Student: The target is a MarR family winged helix-turn-helix transcriptional regulator from Eubacteriales.

Target sequence: MNTENNATPSIRQAGRLIAYTSHQISRALDACIAAEVHPDLTGMRGLVLGHIVRTVQSGQPLYQRDLEECFRIRRSSVTAMLKAMESAGFITRTPVSQDARLKSLAPTVKGLACYESLERCIAAFERQLRDGVTQADLNALIKTLERLRQNAGTALQRQGAPAQGTNHKE

Starting nanobody, numbered sequentially: QVQLVESGGGLVQAGGSLRLSCVVSGSISNYALMGWYRQAPGKQRELVAAIFSNNLTIYVDSVKGRFTISKDNAKKTVYLQMNSLKPEDTADYFCNLRKSESAFDQVWGQGTQVTVSS

Modelled complex:
């Protein structure tokens, strides 16, 4: 028996269920971040702050152009986001002397403190999200999601789209 | 596990200087971030200064130009030079080392008290 309810897809439509679930999880996480960390660090900005901190902690320089590649975001969108994050005091952007378009990125003290709060908030959220889920079920879920991601990537290639990587470096 | 021992705190007159030391039981070259935090009575602990493995330094605005963080890998030590001290700098000062972005990879010292009298 097929259901016509597209708001909560059935288990026979695993891809739609994953998309619905992902949206709901993102909304819940953003609400927690806005309440417990900072309203300006939801969504992409939180991810970018984390990437900046981790890259600098690894001893590697990070430039604005690297974010365009890493997150697959247009340059204008990256520039606007980074200007807002700099204005809010989370990061600095420093031109390289030979090419002002090449901006070196670093966290501020505020940015680093917010990153630490963000990490604690995410860890707590993940524990709550996993309530009632055994480690065996979680391991099976992760394995299955990796296969589905690979299959979706293959389907995308058949349509002639450029290859894309999922870049989760948190 | 690695242990941190802070020293160099004490009582000092406003305008004076102190140098805090954080001696580490193991190599500090394995740590991505080394920092000094402070906590005044009734307030939350705050990051004051940090130095990354590549020697990039960051400071909270209230101490810029007065405080300098440094490290000496050979001596396994992280320093905080505090000049032009003010009564509002009075706090417990804590050394912190971090290997990664995870809270589980942090190591804290026991703290050293700094009191700045007016």

Every structure and outcome here is a computational prediction, and none comes from an assay.

Quick check on the binder edit F52->W: gain, loss, or wash?

Tutor: A large predicted loss. F52, in CDR2, rests against the target's V56 and Q57. With tryptophan, the complex has no reliable modelled arrangement. The larger ring may not fit the space that phenylalanine fills.

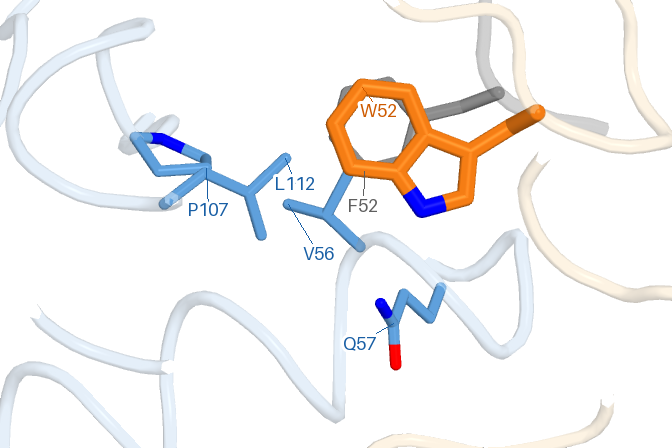
F52->W beside target V56 and Q57, with the old side chain gray, the new one orange and target residues blue. The close-ups each come from a single predicted structure, whose polar contacts are dashed; only those that persist from model to model count as bonds in the text.

Student: Does R98->L in CDR3 help or hurt?

Tutor: It hurts predicted binding. R98 lies against the target's E116 and forms a salt bridge with it. Leucine cannot pair with that carboxylate, which probably explains the loss, though the mutant's placement is uncertain.

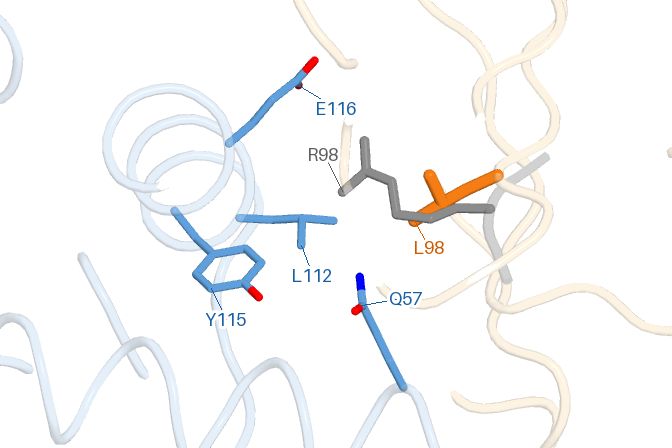
R98->L near target Y115 and E116.

Student: Does I58->L/E101->W lose or gain affinity relative to the incumbent?

Tutor: It is predicted to lose a great deal. I58, in CDR2, sits on the target's hydrophobic V109 and L112, while E101, in CDR3, meets target R54. The mutant has no dependable pose, and with two edits I cannot assign the blame.

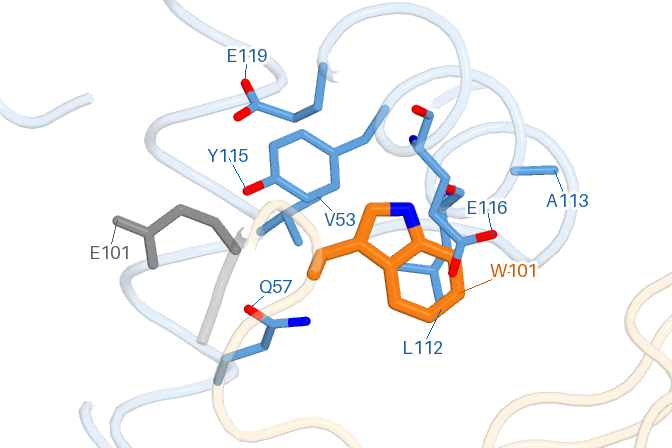
E101->W near target Q57, Y115 and E116, with the mutant overlaid on the earlier design's pose.

Student: Is my colleague right that L56->Y/E101->K binds more poorly than the incumbent?

Tutor: Yes, far more poorly in the prediction. The binder's L56, in CDR2, only grazes target V56 and A106, and tyrosine adds bulk there. Lysine reverses the charge beside target R54. No convincing complex emerges to show which edit matters.

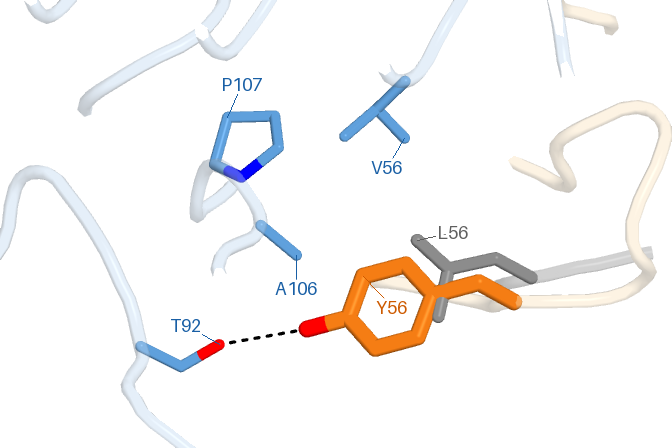
L56->Y near target V56 and A106.

Student: Does L33->I/I58->V improve complementarity with the target?

Tutor: No, computed binding worsens sharply. L33, in CDR1, and I58 both touch target L112, with I58 also covering V109. One edit moves a branch and the other removes a carbon. Together they may loosen the packing on this helix, but the model cannot place the mutant reliably.

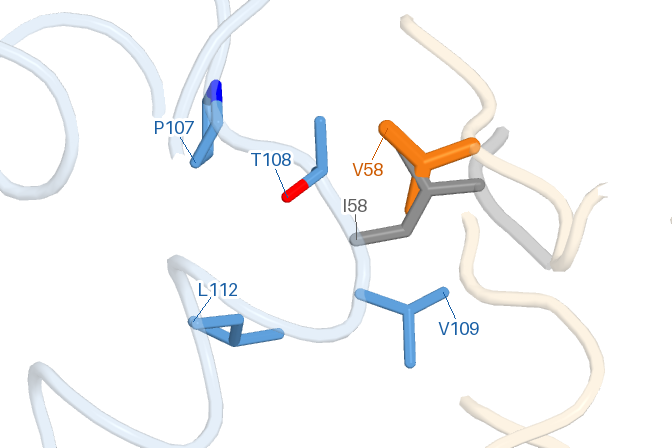
I58->V facing target V109 and L112.

Student: And L56->I alone: gain, loss, or wash?

Tutor: A large predicted loss, with no trustworthy pose. Leucine's light contact with target V56 and A106 does not explain so big an effect. Branching nearer the backbone might disturb CDR2, but that is a guess.

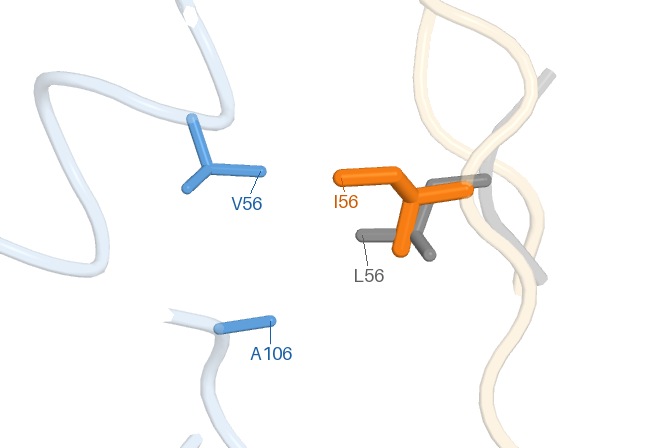
L56->I beside target V56 and A106.

Student: Does A103->V help or hurt?

Tutor: It helps predicted binding. The alanine, in CDR3, has no consistent contact with the target, whereas valine reaches the helix residues E116 and E119. Glutamates have nonpolar carbons beneath their charged tips, and the two extra methyl groups probably settle against those. This mutant becomes the incumbent.

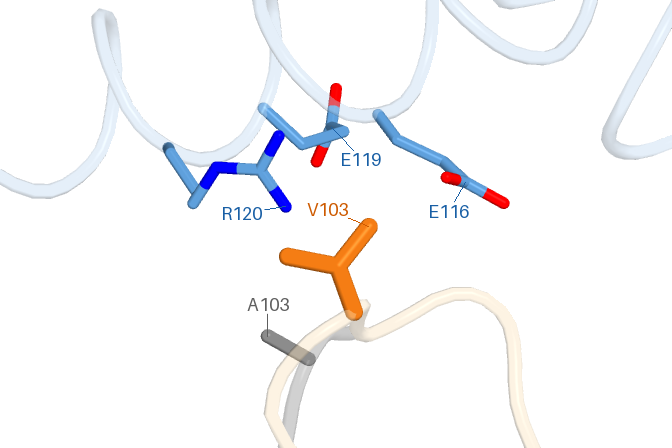
A103->V beside target E116, E119 and R120.

Student: With V103 in place, does F52->L lose or gain affinity?

Tutor: It is expected to lose heavily. Phenylalanine offers target V56 and Q57 a broad, flat face, and with leucine the docking becomes uncertain. Since tryptophan also fares badly, the site seems to need a particular size and shape beyond hydrophobicity alone.

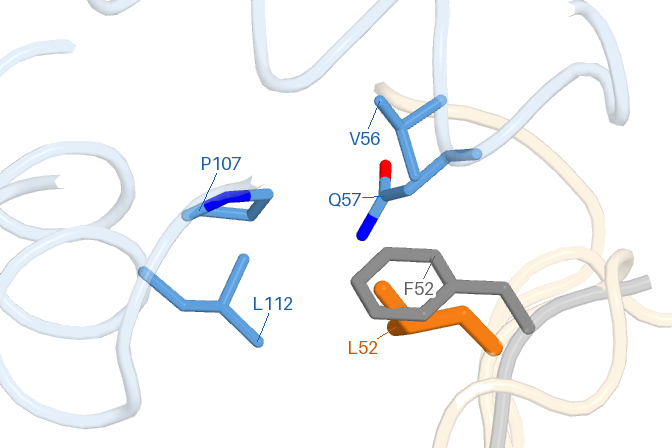
F52->L near target V56 and Q57.

Student: My colleague thinks L33->F/F104->W binds more poorly than the incumbent. Is that true?

Tutor: The prediction agrees, by a wide margin. L33 contacts target L112, and F104, in CDR3, lies against target R120 and A123. Both edits enlarge a side chain already touching the target, so crowding is plausible. Without a reliable pose, I cannot say at which site.

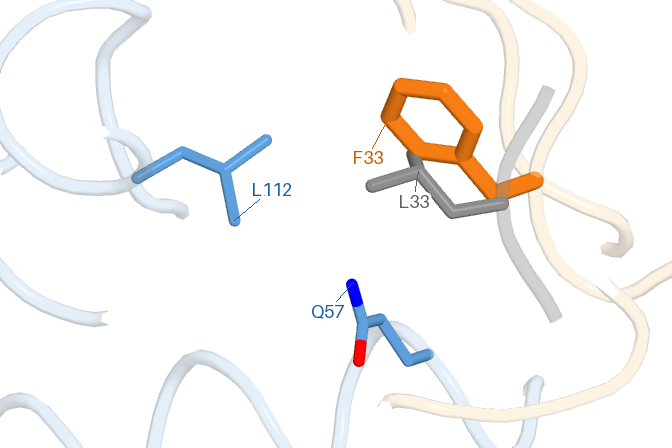
L33->F near target Q57 and L112.

Student: Does I58->L on its own improve the fit?

Tutor: No, modelled binding worsens greatly. Isoleucine sits against target V109 in the incumbent, and the leucine mutant finds no well-defined position. The two side chains have the same atoms, so the location of the branch appears to matter. This edit could be enough to explain the earlier I58->L/E101->W result.

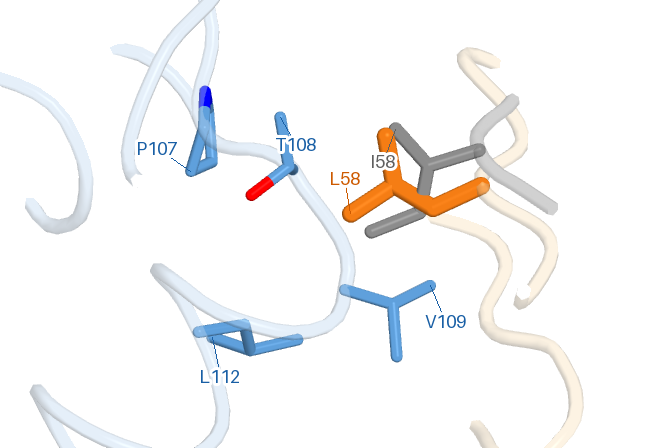
I58->L near target V109 and L112.

Student: What about S53->R: gain, loss, or wash?

Tutor: A predicted gain. The serine, in CDR2, only brushes target Q57 and G59. Arginine hydrogen-bonds to the backbone of target Q57 and S58, where a helix ends. Helix ends like this one expose carbonyl oxygens, which likely suit a long, positively charged donor. R53 joins V103 in the incumbent.

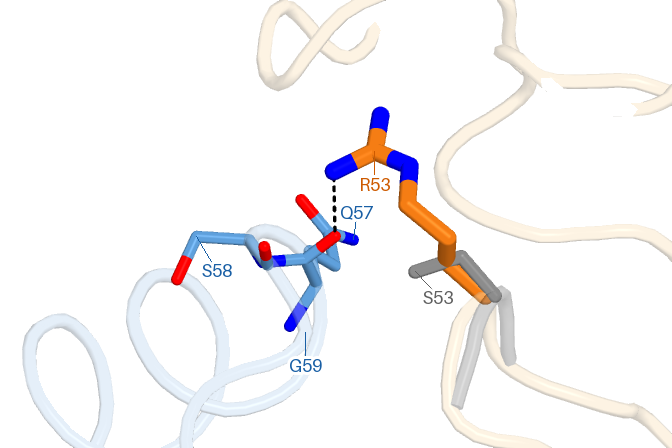
S53->R beside target Q57, S58 and G59.

Student: Does E101->T help or hurt?

Tutor: It hurts, according to the prediction. In the incumbent, E101 rests on target R54 and makes a backbone hydrogen bond to target Y115. Threonine keeps the R54 contact and adds one with Q57, but the hydrogen bond disappears. The shorter, branched residue may seat the loop less well.

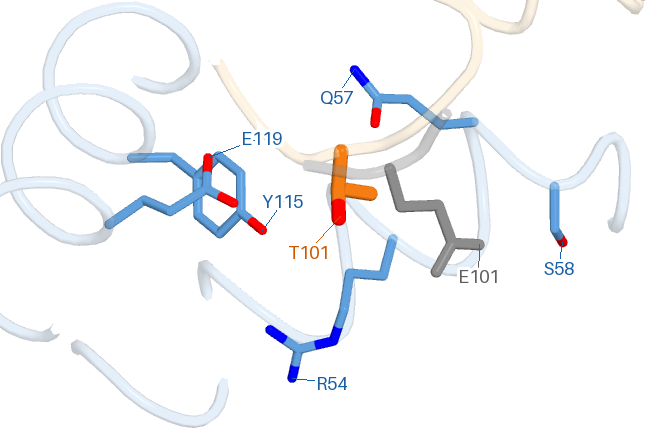
E101->T among target R54, Q57 and Y115.

Student: Now that the incumbent has R53, does I58->L lose or gain affinity?

Tutor: Predicted affinity again falls steeply, and this time there is a pose to inspect. Isoleucine covers target V109 and L112, whereas leucine leaves both and touches P107. That supports the idea that isoleucine's shape holds this part of the binder on the hydrophobic patch.

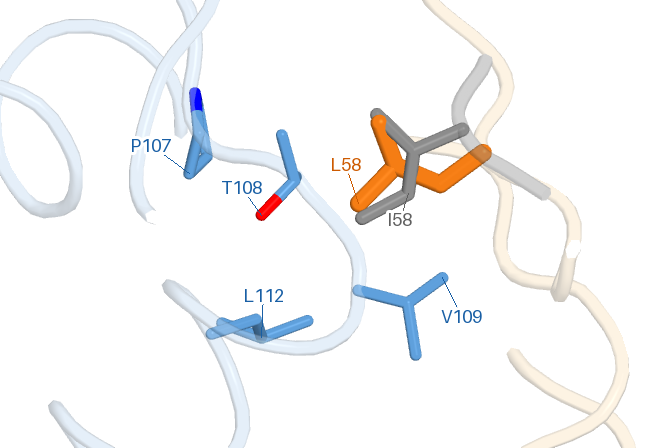
I58->L among target P107, V109 and L112.

Student: Is my colleague right to expect poorer binding from I58->W?

Tutor: Yes, the computed binding is much poorer. Isoleucine's fit against target V109 and L112 gives way to no credible pose. A rigid double ring is probably too much for a site that rejects even leucine.

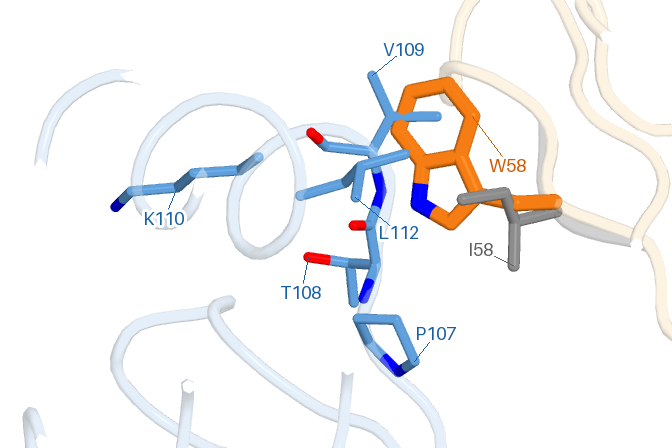
I58->W near target V109 and L112, with the mutant superimposed on the earlier design's pose.

Student: Does R53->H improve complementarity?

Tutor: No, predicted binding becomes far weaker. Arginine's hydrogen bonds to the backbone of target Q57 and S58 vanish, and histidine only skims Q57. It is shorter and mostly uncharged, so, like the original serine, it seems unable to engage the end of the helix.

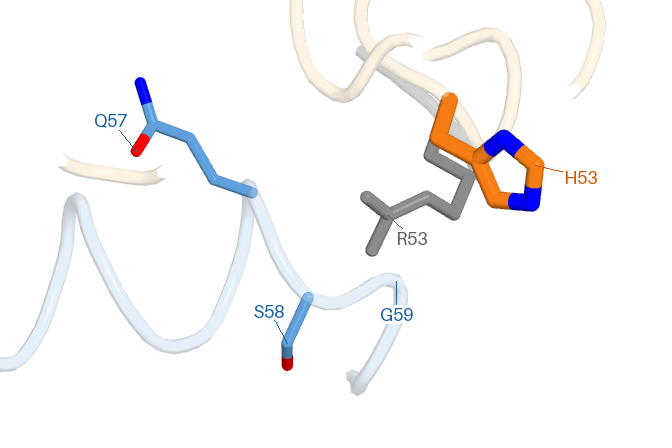
R53->H near target Q57, S58 and G59.

Student: And F52->L on the current incumbent: gain, loss, or wash?

Tutor: A large predicted loss once more. The ring's contact with target V56 and Q57 is replaced by an unresolved interface. Having arginine next door evidently does not make up for removing the phenylalanine.

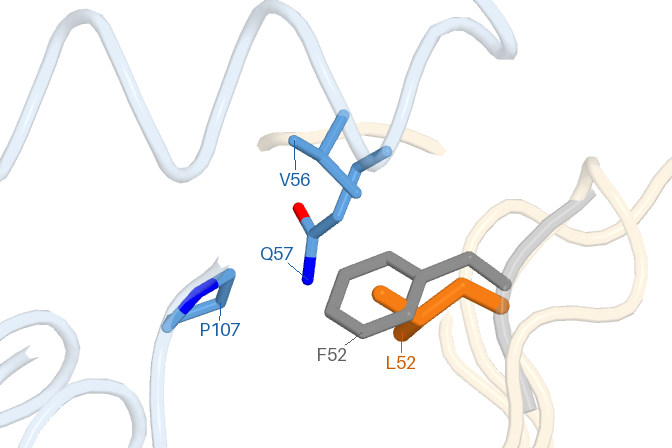
F52->L beside target V56, Q57 and P107.

Student: Does L33->N help or hurt?

Tutor: It helps in the model. The binder gives up leucine's contact with target L112 and gains a hydrogen bond to target Q57. Asparagine's amide can pair with glutamine's, something the nonpolar residues tried here cannot do. That bond seems worth more than the lost packing. The incumbent now carries N33, R53 and V103.

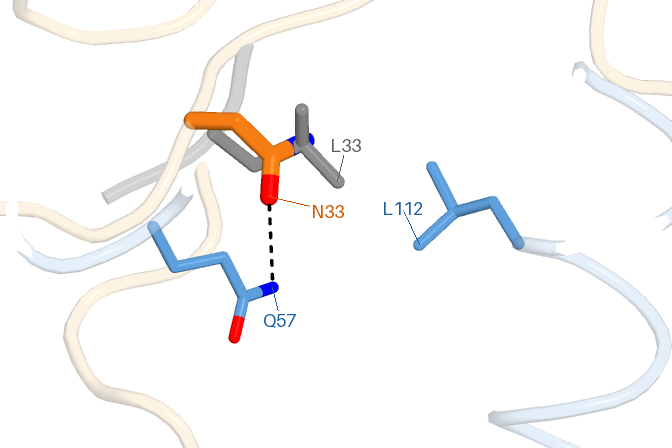
L33->N between target Q57 and L112.

Student: Does R98->K/E101->R lose or gain affinity relative to that incumbent?

Tutor: It is predicted to gain, and both edits are kept. K98 preserves the salt bridge to target E116, though it packs less against that residue and, like arginine, sits near the positive target R120. R101 retains contact with target R54 and adds Q57. Meanwhile, the binder's V103 loses a contact it had with R120.

The added Q57 contact is not a full explanation, since threonine makes one too. Arginine's long chain may pack better despite the like charge of R54, but neither edit is tested alone, so the credit belongs to the pair.

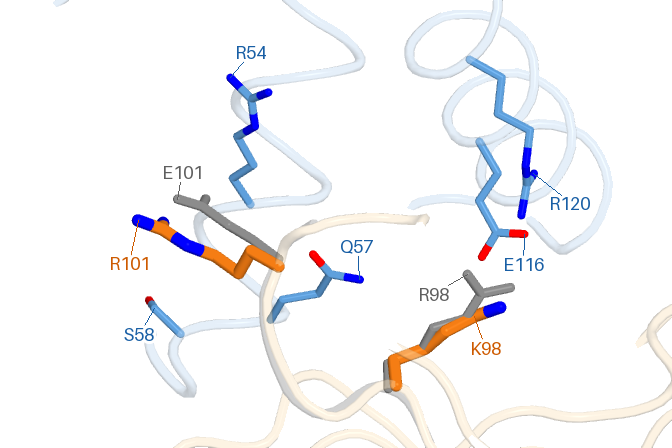
R98->K/E101->R among target R54, Q57, E116 and R120.

Student: Which design is best overall?

Tutor: That last mutant, which carries L33->N/S53->R/R98->K/E101->R/A103->V. Its predicted binding is far better than the starting nanobody's, and its interface is modelled with confidence.

Final sequence: QVQLVESGGGLVQAGGSLRLSCVVSGSISNYANMGWYRQAPGKQRELVAAIFRNNLTIYVDSVKGRFTISKDNAKKTVYLQMNSLKPEDTADYFCNLKKSRSVFDQVWGQGTQVTVSS

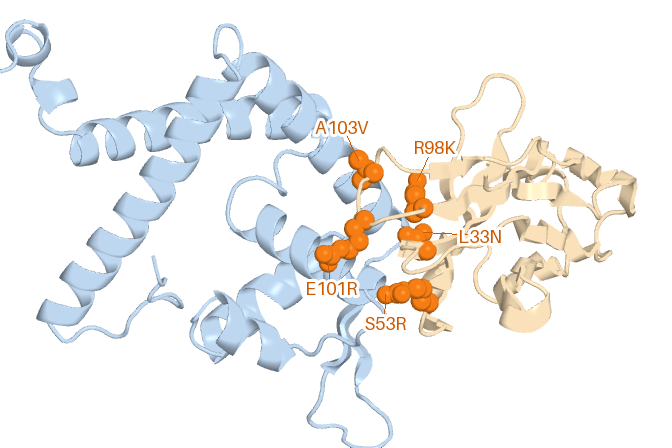
The whole final complex, with the target pale blue, the binder pale orange and side chains that differ from the start as orange spheres.

Student: So what does this target want from a binder?

Tutor: The predictions favor a binder that engages three areas. The first is the helix end around target Q57. Binder A32, F52 and R101 pack against Q57, N33 hydrogen-bonds to it, and N54 touches target G59. R53 bonds to the backbone of target S58 in the final model. The preferences are phenylalanine at 52, a small polar amide at 33 and a long hydrogen-bond donor at 53.

The second is the hydrophobic patch of target V109 and L112, covered by binder I58 with the framework residues L47 and V60. Isoleucine is favored at 58. Nearby, leucine is favored at binder position 56, where it ends up packed against target V56 and A106.

The third is the helix stretch from target E116 to A123. It suits a positive residue at binder position 98 to pair with E116, and a small branched side chain such as valine at 103. Binder F104 covers target R120 and A123. Lysine at 98 and arginine at 101 are supported only as a combination.

The predictions argue against resizing F52, replacing I58 with leucine or tryptophan, removing the charge at 98, and putting histidine at 53 or threonine at 101. Even swapping leucine and isoleucine is costly at 56 and 58, so a chemically conservative edit is not necessarily a safe one here.